Biochemist: Which surface of the target does this nanobody cover?

Structural biologist: Mainly the N-terminal strand and the loop after it, on a DUF4268 domain-containing protein from Verrucomicrobiota. All structures and binding outcomes here are computed predictions, not experimental measurements.

Biochemist: The target sequence is MKKVFPLVSERHKPARLVEQIKGEVKKYLKRERNKSLPDDHDYWGFNCRLGQESGSAKVCHEKEIGKSLDHALAEGWKAIYLEILVEPRKRRSK

The starting nanobody is QVQLVESGGGLVQAGDSLRLSCAASGRTSSYGTMGWFRQALGKEREFVAVILIRLGLAYYTDSVKGRFTISRDNAKNTVYLQMNSLKPEDTAVYYCARGNSDTVSFDNPDDEYNYWGQGTQVTVSS

Computed backbone of the complex, before any changes:
């Protein structure tokens, strides 16, 4: 997923839009985690980046996306770029 | 319930300009996304340019930045793609797309763009 979400809307306040983005991310991660895995892989991992635009986006963990969206709201960002790249991963044997 | 009609395609030479138009009809809102994807022969459909109808913010794929300009006329429910300094690599069928969300998707258009035109051919000869 590579998307820009505006935080400006005639229909919704920015805080409402942030909550909608959180819901969309949660559904996306759940959908991708439930997809069939390639052979020799144990789970779906995610490489996430978030920022005001794609060129300035920073790595973040998928569990921290919600906090980062709250920060964007508090800082008055006009839009959020969110990148979530899905990759198959293996659990390490111990 | 939204119909998209593209126009302005054609055969041109490298370095020429073309202007594509996409008129939306039917039940449309004052917000959402509208823009252009293209598909060259034997390749996947790729993002070209999109504009947020309400905000007027535009987004471009890297290969067209500085050459292509997307614009809107909200009174006519029409978007335009001005294509300058055309290259043979720009040869493709250009599809107009419209989504009902202000979200811009660069890599999964079927999730965000609900309405598509039939396409217009742009051919750039060297």
């Amino acid at each position: 997923m590579k998307k820009v979400f505006p935080l400006v809307s005639e229909r919704h306040k920015p805080a409402r839009l942030v909550e909608q983005i959180k819901g969309e991310v949660k559904k996306y991660l759940k959908r991708e985690r439930n997809k069939s895995l390639p052979d020799d892989h144990d789970y779906w991992g995610f490489n996430c980046r978030l920022g005001q635009e794609s060129g300035s986006a920073k790595v973040c963990h998928e569990k921290e996306i919600g906090k980062s969206l709250d920060h964007a709201l508090a800082e008055g960002w006009k839009a959020i770029y969110l990148e979530i790249l899905v990759e198959p991963r293996k659990r390490r044997s111990k | 319930q939204v119909q998209l009609v593209e126009s302005g395609g054609g055969l041109v030479q490298a370095g020429d300009s073309l202007r594509l138009s996409c008129a939306a009809s039917g039940r449309t809102s004052s917000y959402g996304t509208m823009g252009w994807f293209r598909q060259a022969l034997g390749k996947e459909r790729e993002f070209v340019a999109v504009i947020l109808i309400r905000l007027g913010l535009a987004y471009y794929t890297d290969s067209v930045k500085g050459r292509f300009t997307i614009s809107r006329d909200n009174a006519k429910n029409t978007v335009y793609l001005q294509m300058n300094s055309l290259k043979p690599e720009d040869t493709a069928v250009y599809y107009c797309a419209r989504g009902n969300s202000d979200t811009v998707s660069f890599d999964n258009p079927d999730d965000e763009y609900n309405y598509w035109g039939q396409g217009t051919q742009v051919t750039v000869s060297s």

Numbering each chain sequentially, without an antibody scheme, how do they meet?

Structural biologist: The binder's CDR3 runs along that strand, with V104 and F106 making backbone hydrogen bonds to the target's V4 and K2. CDR2 reaches the target's V4, P6, V8 and E10, while Y31 in CDR1 hydrogen-bonds to its R11. Every change is in the binder, and each mutant is compared with the parent, the best design so far.

Biochemist: What happens with R54S/V104E?

Structural biologist: Predicted binding is far weaker. In the parent, R54 in CDR2 lies against the target's E10 and hydrogen-bonds to its V8 backbone, while V104 pairs with the strand. The mutant cannot be placed reliably. Serine lacks arginine's reach, and glutamate brings charge beside the target's nonpolar V4, so either could be responsible.

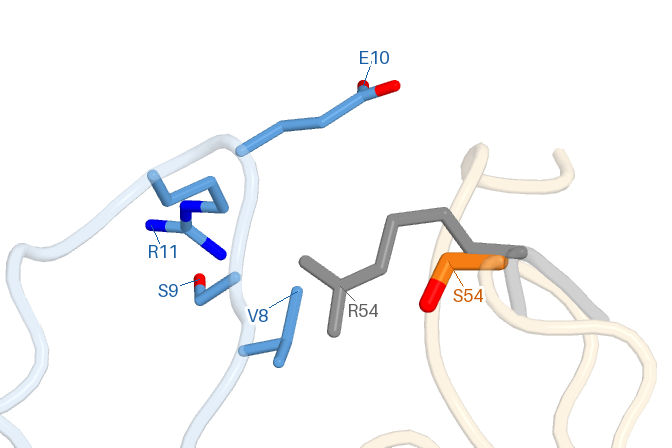
R54S laid onto the parent's pose near target V8, S9, E10 and R11, with the old side chain gray, the new one orange and target residues blue. Only one of the repeated predictions is pictured each time, with dashes for its possible hydrogen bonds; only those that persist from model to model count as bonds in the text.

Biochemist: And V104Y on its own?

Structural biologist: It ranks lower. Valine's backbone bond to the target's V4 gives way to an uncertain binding arrangement. Tyrosine has a backbone too, so I suspect its large ring fits poorly where the chains come together.

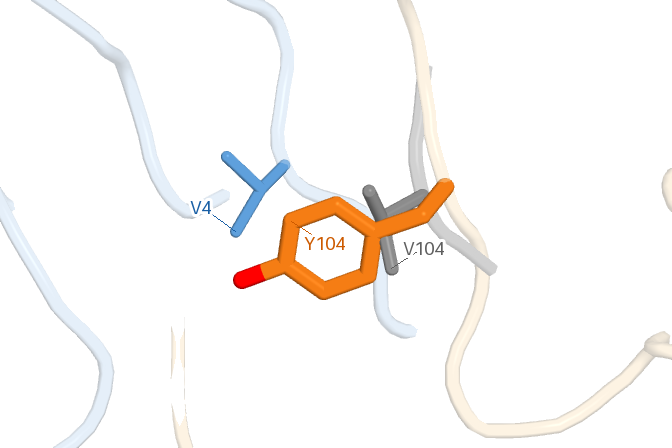
V104Y beside the target's V4.

Biochemist: What does D102V do?

Structural biologist: Predicted affinity is about the same. Aspartate and valine both rest against the target's P6, which suggests that this CDR3 contact doesn't depend on charge. The parent stays.

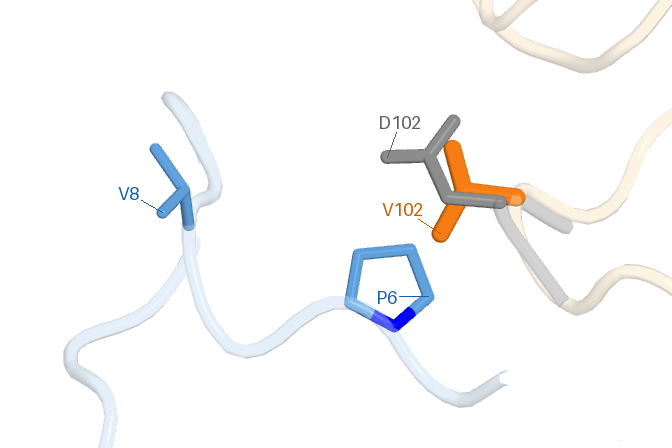
D102V with target P6 and V8.

Biochemist: How about D110E, further along CDR3?

Structural biologist: That is predicted to improve binding, and it becomes the parent. Neither acid keeps a stable contact with the target. Nearby, the binder's E112 stops pressing against the target's K3, though their salt bridge remains, and is no longer close to the like-charged target E24. Less repulsion might help, but that explanation is indirect.

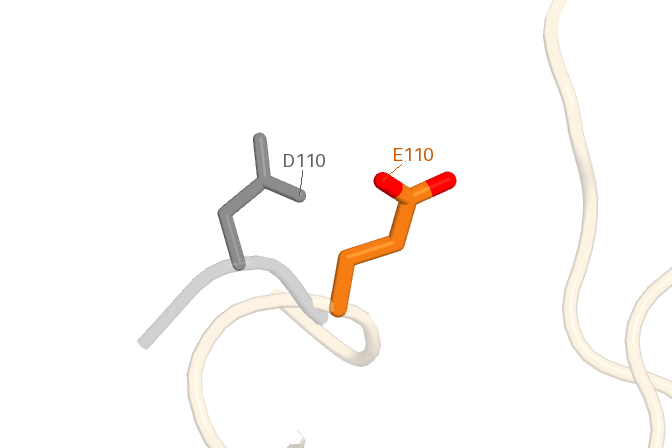
D110E, with the old binder laid onto the new pose and no target residue near enough to draw.

Biochemist: What about F106L?

Structural biologist: The mutant is predicted to bind more weakly. Phenylalanine sits against the target's K2, V4 and Y81. Leucine keeps the backbone bond to K2 and touches K2 and Y81, but loses V4. The ring seems to span a patch that the smaller side chain only partly covers.

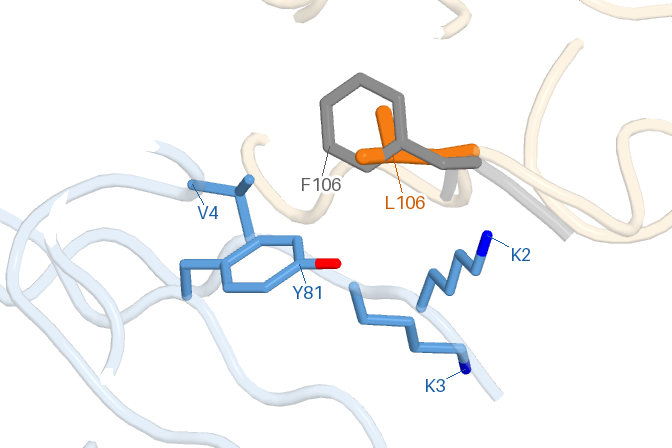
F106L among target K2, K3, V4 and Y81.

Biochemist: How does Y31A/V104I fare?

Structural biologist: It ranks lower. In this parent, Y31 leans on the target's R11, a contact alanine doesn't keep. I104 preserves the backbone bond to the target's V4. The lost ring is a plausible cause, but this pair doesn't separate the two changes.

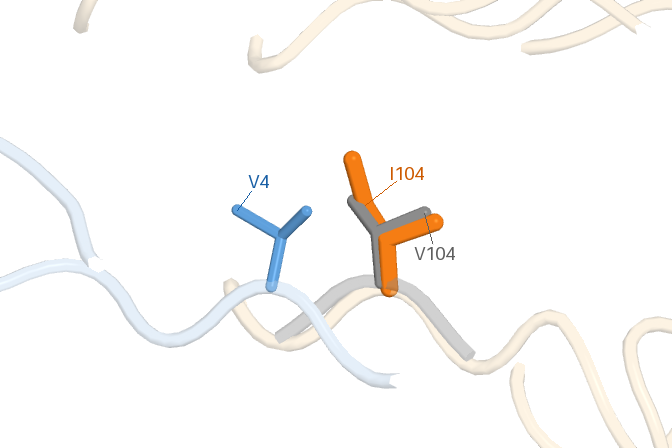
The V104I change of this pair, next to target V4.

Biochemist: And a lysine, F106K?

Structural biologist: It is predicted to impair binding severely. Where phenylalanine bonds to the strand and covers the target's K2, V4 and Y81, this mutant has no dependable placement. Lysine removes the ring and would put positive charge near the target's K2 and K3, both probably unwelcome.

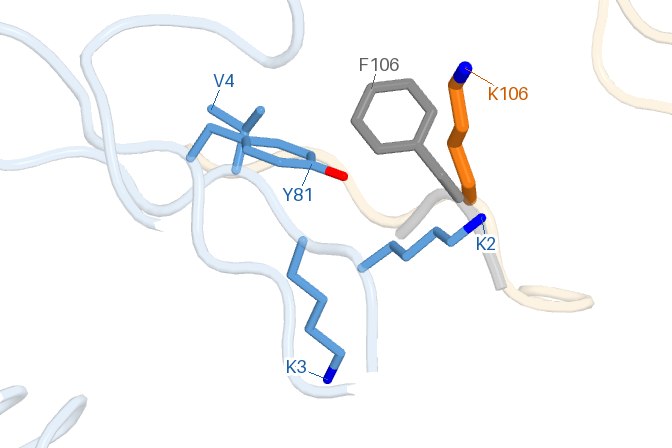
F106K laid onto the parent's pose, with target K2, K3, V4 and Y81.

Biochemist: What comes of D102A/E112D?

Structural biologist: Predicted affinity is lower. A102 still meets the target's P6, but the shorter D112 loses glutamate's salt bridge to K3. The binder's D107 also stops resting against the target's K2. Weaker contact with those lysines could explain it, although I can't exclude a cost from the alanine.

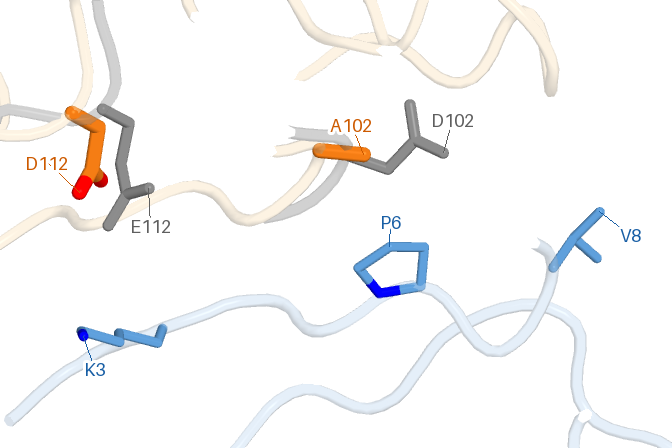
D102A/E112D with target K3, P6 and V8.

Biochemist: Over in CDR2, what does L52I do?

Structural biologist: Predicted binding is stronger, so it joins D110E in the parent. L52 has no lasting target contact by this stage, and isoleucine just grazes the target's V4. Meanwhile, the binder's Y31 eases away from R11 and its E112 loses the K3 salt bridge. These contacts don't account for the gain, though they suggest the bridge is dispensable.

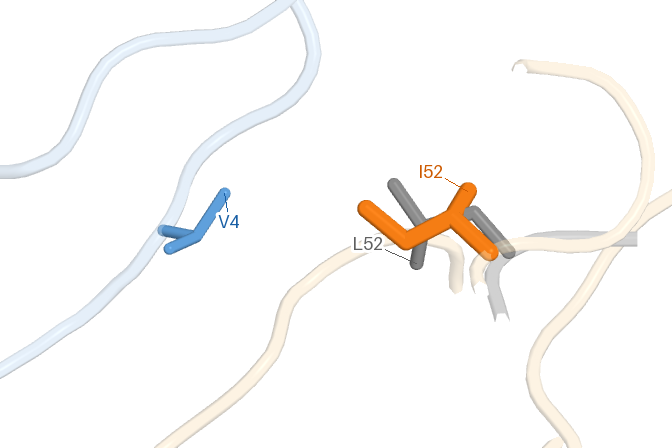
L52I near the target's V4.

Biochemist: What about V104Y/F106E together?

Structural biologist: That ranks far lower. The parent's V104 and F106 both make backbone bonds to the strand and both touch the target's V4, whereas the mutant's position is unresolved. Tyrosine is already unfavorable alone, and glutamate probably suits the V4 and Y81 patch poorly, but their shares are unknown.

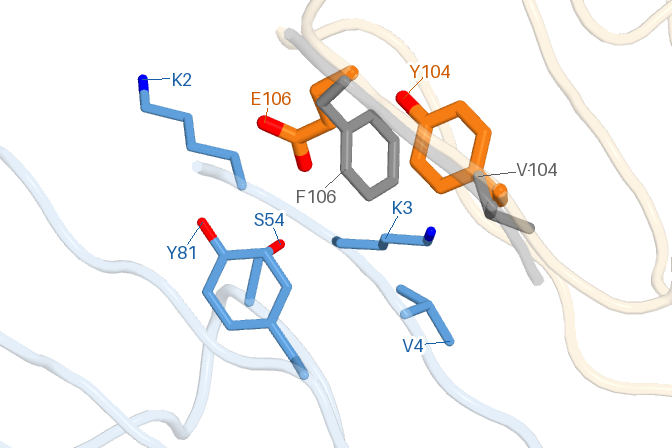
V104Y/F106E with target K2, K3, V4, S54 and Y81.

Biochemist: And V104I by itself?

Structural biologist: Predicted binding is essentially unchanged, and the parent keeps valine. Isoleucine makes the same backbone bond and side-chain contact with the target's V4. Both are beta-branched and suit strands, and there seems to be room for one more carbon. That points toward Y31A in the earlier pair, although the parent differs.

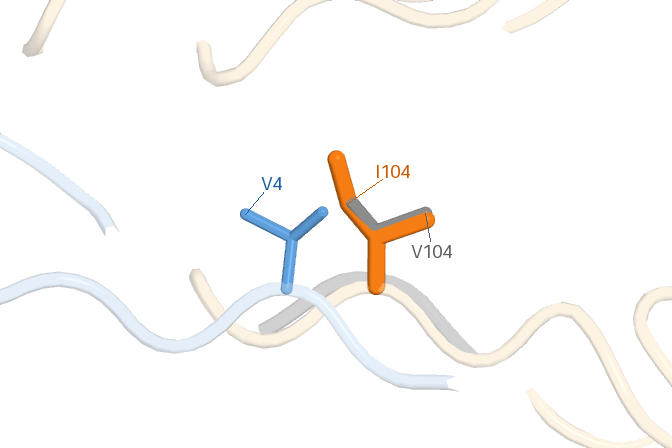
V104I against target V4.

Biochemist: How does Y31S/S105D do?

Structural biologist: It is predicted to bind more tightly, and both changes go forward. Y31 only brushes the target's R11 in the parent, so serine has little contact to give up. In CDR3, D105 lies against the target's K3, as S105 does. An acid beside that lysine makes electrostatic sense, but no salt bridge appears, and neither change can be credited alone.

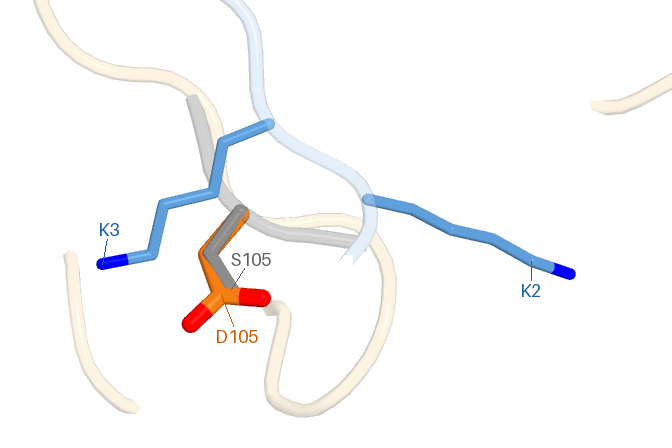
The S105D change beside target K2 and K3.

Biochemist: Does V104I behave differently on this parent?

Structural biologist: No, it ranks about level again. Both residues hold the target's V4 through backbone and side chain, so the extra carbon adds no new partner. Valine stays.

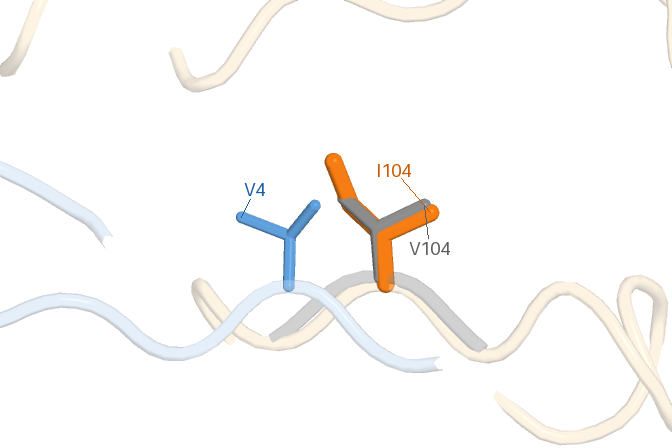
V104I and target V4 in the updated background.

Biochemist: What is the effect of D105I?

Structural biologist: Predicted affinity is much lower. Aspartate sits against the target's K3, while the isoleucine mutant yields no trustworthy arrangement. I infer that a branched, nonpolar side chain is a poor neighbor for this lysine-rich stretch.

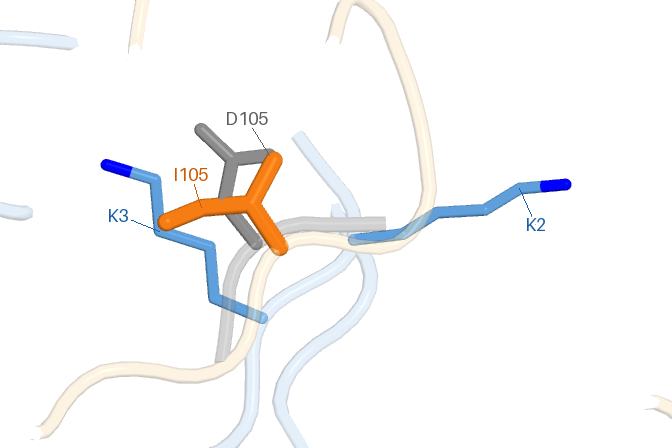
D105I with target K2 and K3.

Biochemist: And V104I/N114D?

Structural biologist: The ranking hardly moves, so neither is kept. I104 reproduces valine's contacts with the target's V4. Position 114, late in CDR3, makes no consistent target contact as asparagine or aspartate, so the added charge has no evident partner.

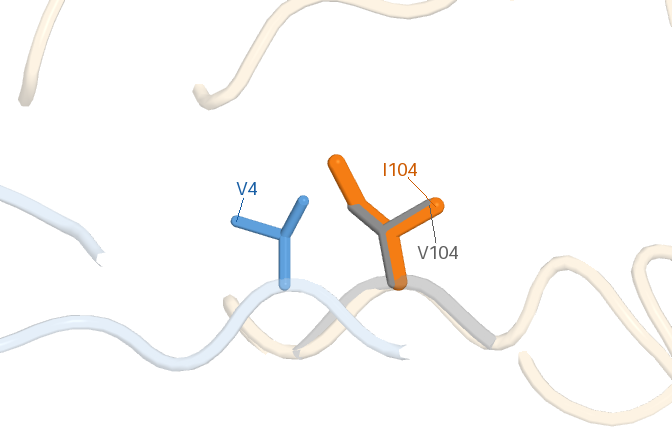
V104I from this double mutant, beside target V4.

Biochemist: What about adding positive charge with N100K?

Structural biologist: Predicted binding stays about the same, and the parent stands. Neither asparagine nor lysine at this CDR3 position engages the target steadily, which may be why the charge matters so little.

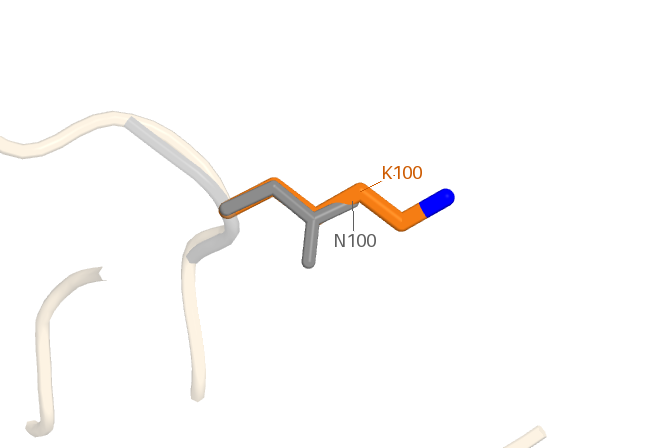
N100K, with no target residue close enough to draw.

Biochemist: How does D105T compare?

Structural biologist: It is predicted to impair binding greatly. Threonine still touches the target's K3, and the binder's T103 and F106 gain contact with that lysine. However, in CDR2, L55 loses the target's K78 and Y59 loses its E53, suggesting that the binder shifts. Threonine and isoleucine both lack the charge and are beta-branched, unlike serine or aspartate, so shape may matter as well as charge.

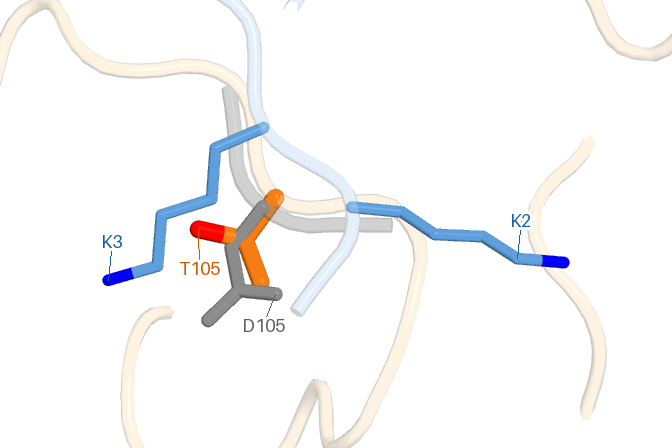
D105T next to target K2 and K3.

Biochemist: Which design is best overall?

Structural biologist: The one carrying Y31S/L52I/S105D/D110E. It ranks far higher than the start, with a confidently predicted interface.

Its sequence is QVQLVESGGGLVQAGDSLRLSCAASGRTSSSGTMGWFRQALGKEREFVAVIIIRLGLAYYTDSVKGRFTISRDNAKNTVYLQMNSLKPEDTAVYYCARGNSDTVDFDNPEDEYNYWGQGTQVTVSS

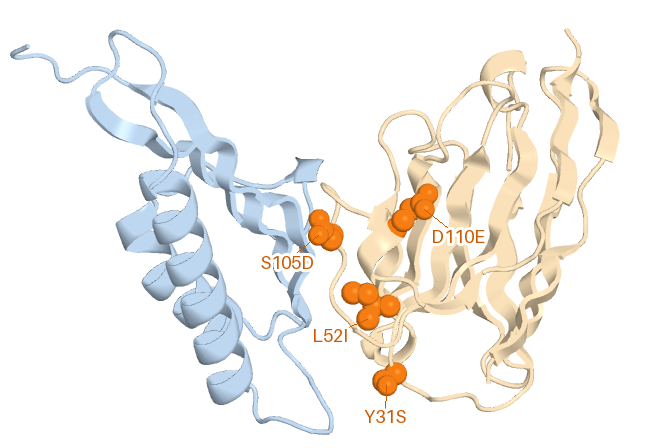
The final complex, with the target pale blue, the binder pale orange and side chains that differ from the start as orange spheres.

Biochemist: So what does this target want from a binder?

Structural biologist: The predictions favor a CDR3 that pairs with the N-terminal strand, through backbone bonds from the binder's V104, F106 and D107 to the target's V4, K2 and M1. At binder position 106 they favor phenylalanine, covering the target's K2, V4 and Y81. At 104, valine or isoleucine serves. At 105, aspartate beside the target's K3 is clearly preferred to threonine or isoleucine.

Around that core, the binder's D102 and T103 meet the target's P6 and F5. In CDR2, R54 forms a salt bridge with the target's E10, L55 touches its V8 and K78, and Y59 its V4 and E53. The framework's K65 hydrogen-bonds to the target's S54. None of these CDR2 or framework contacts is tested in isolation. Isoleucine at binder position 52 and glutamate at 110 are favored for less clear reasons, while 100, 102 and 114 accept the single replacements valine at 102 and lysine at 100, or aspartate at 114 alongside V104I.

The changes to avoid, on these predictions, are a large ring at 104, a smaller or charged side chain at 106, and an uncharged, beta-branched one at 105.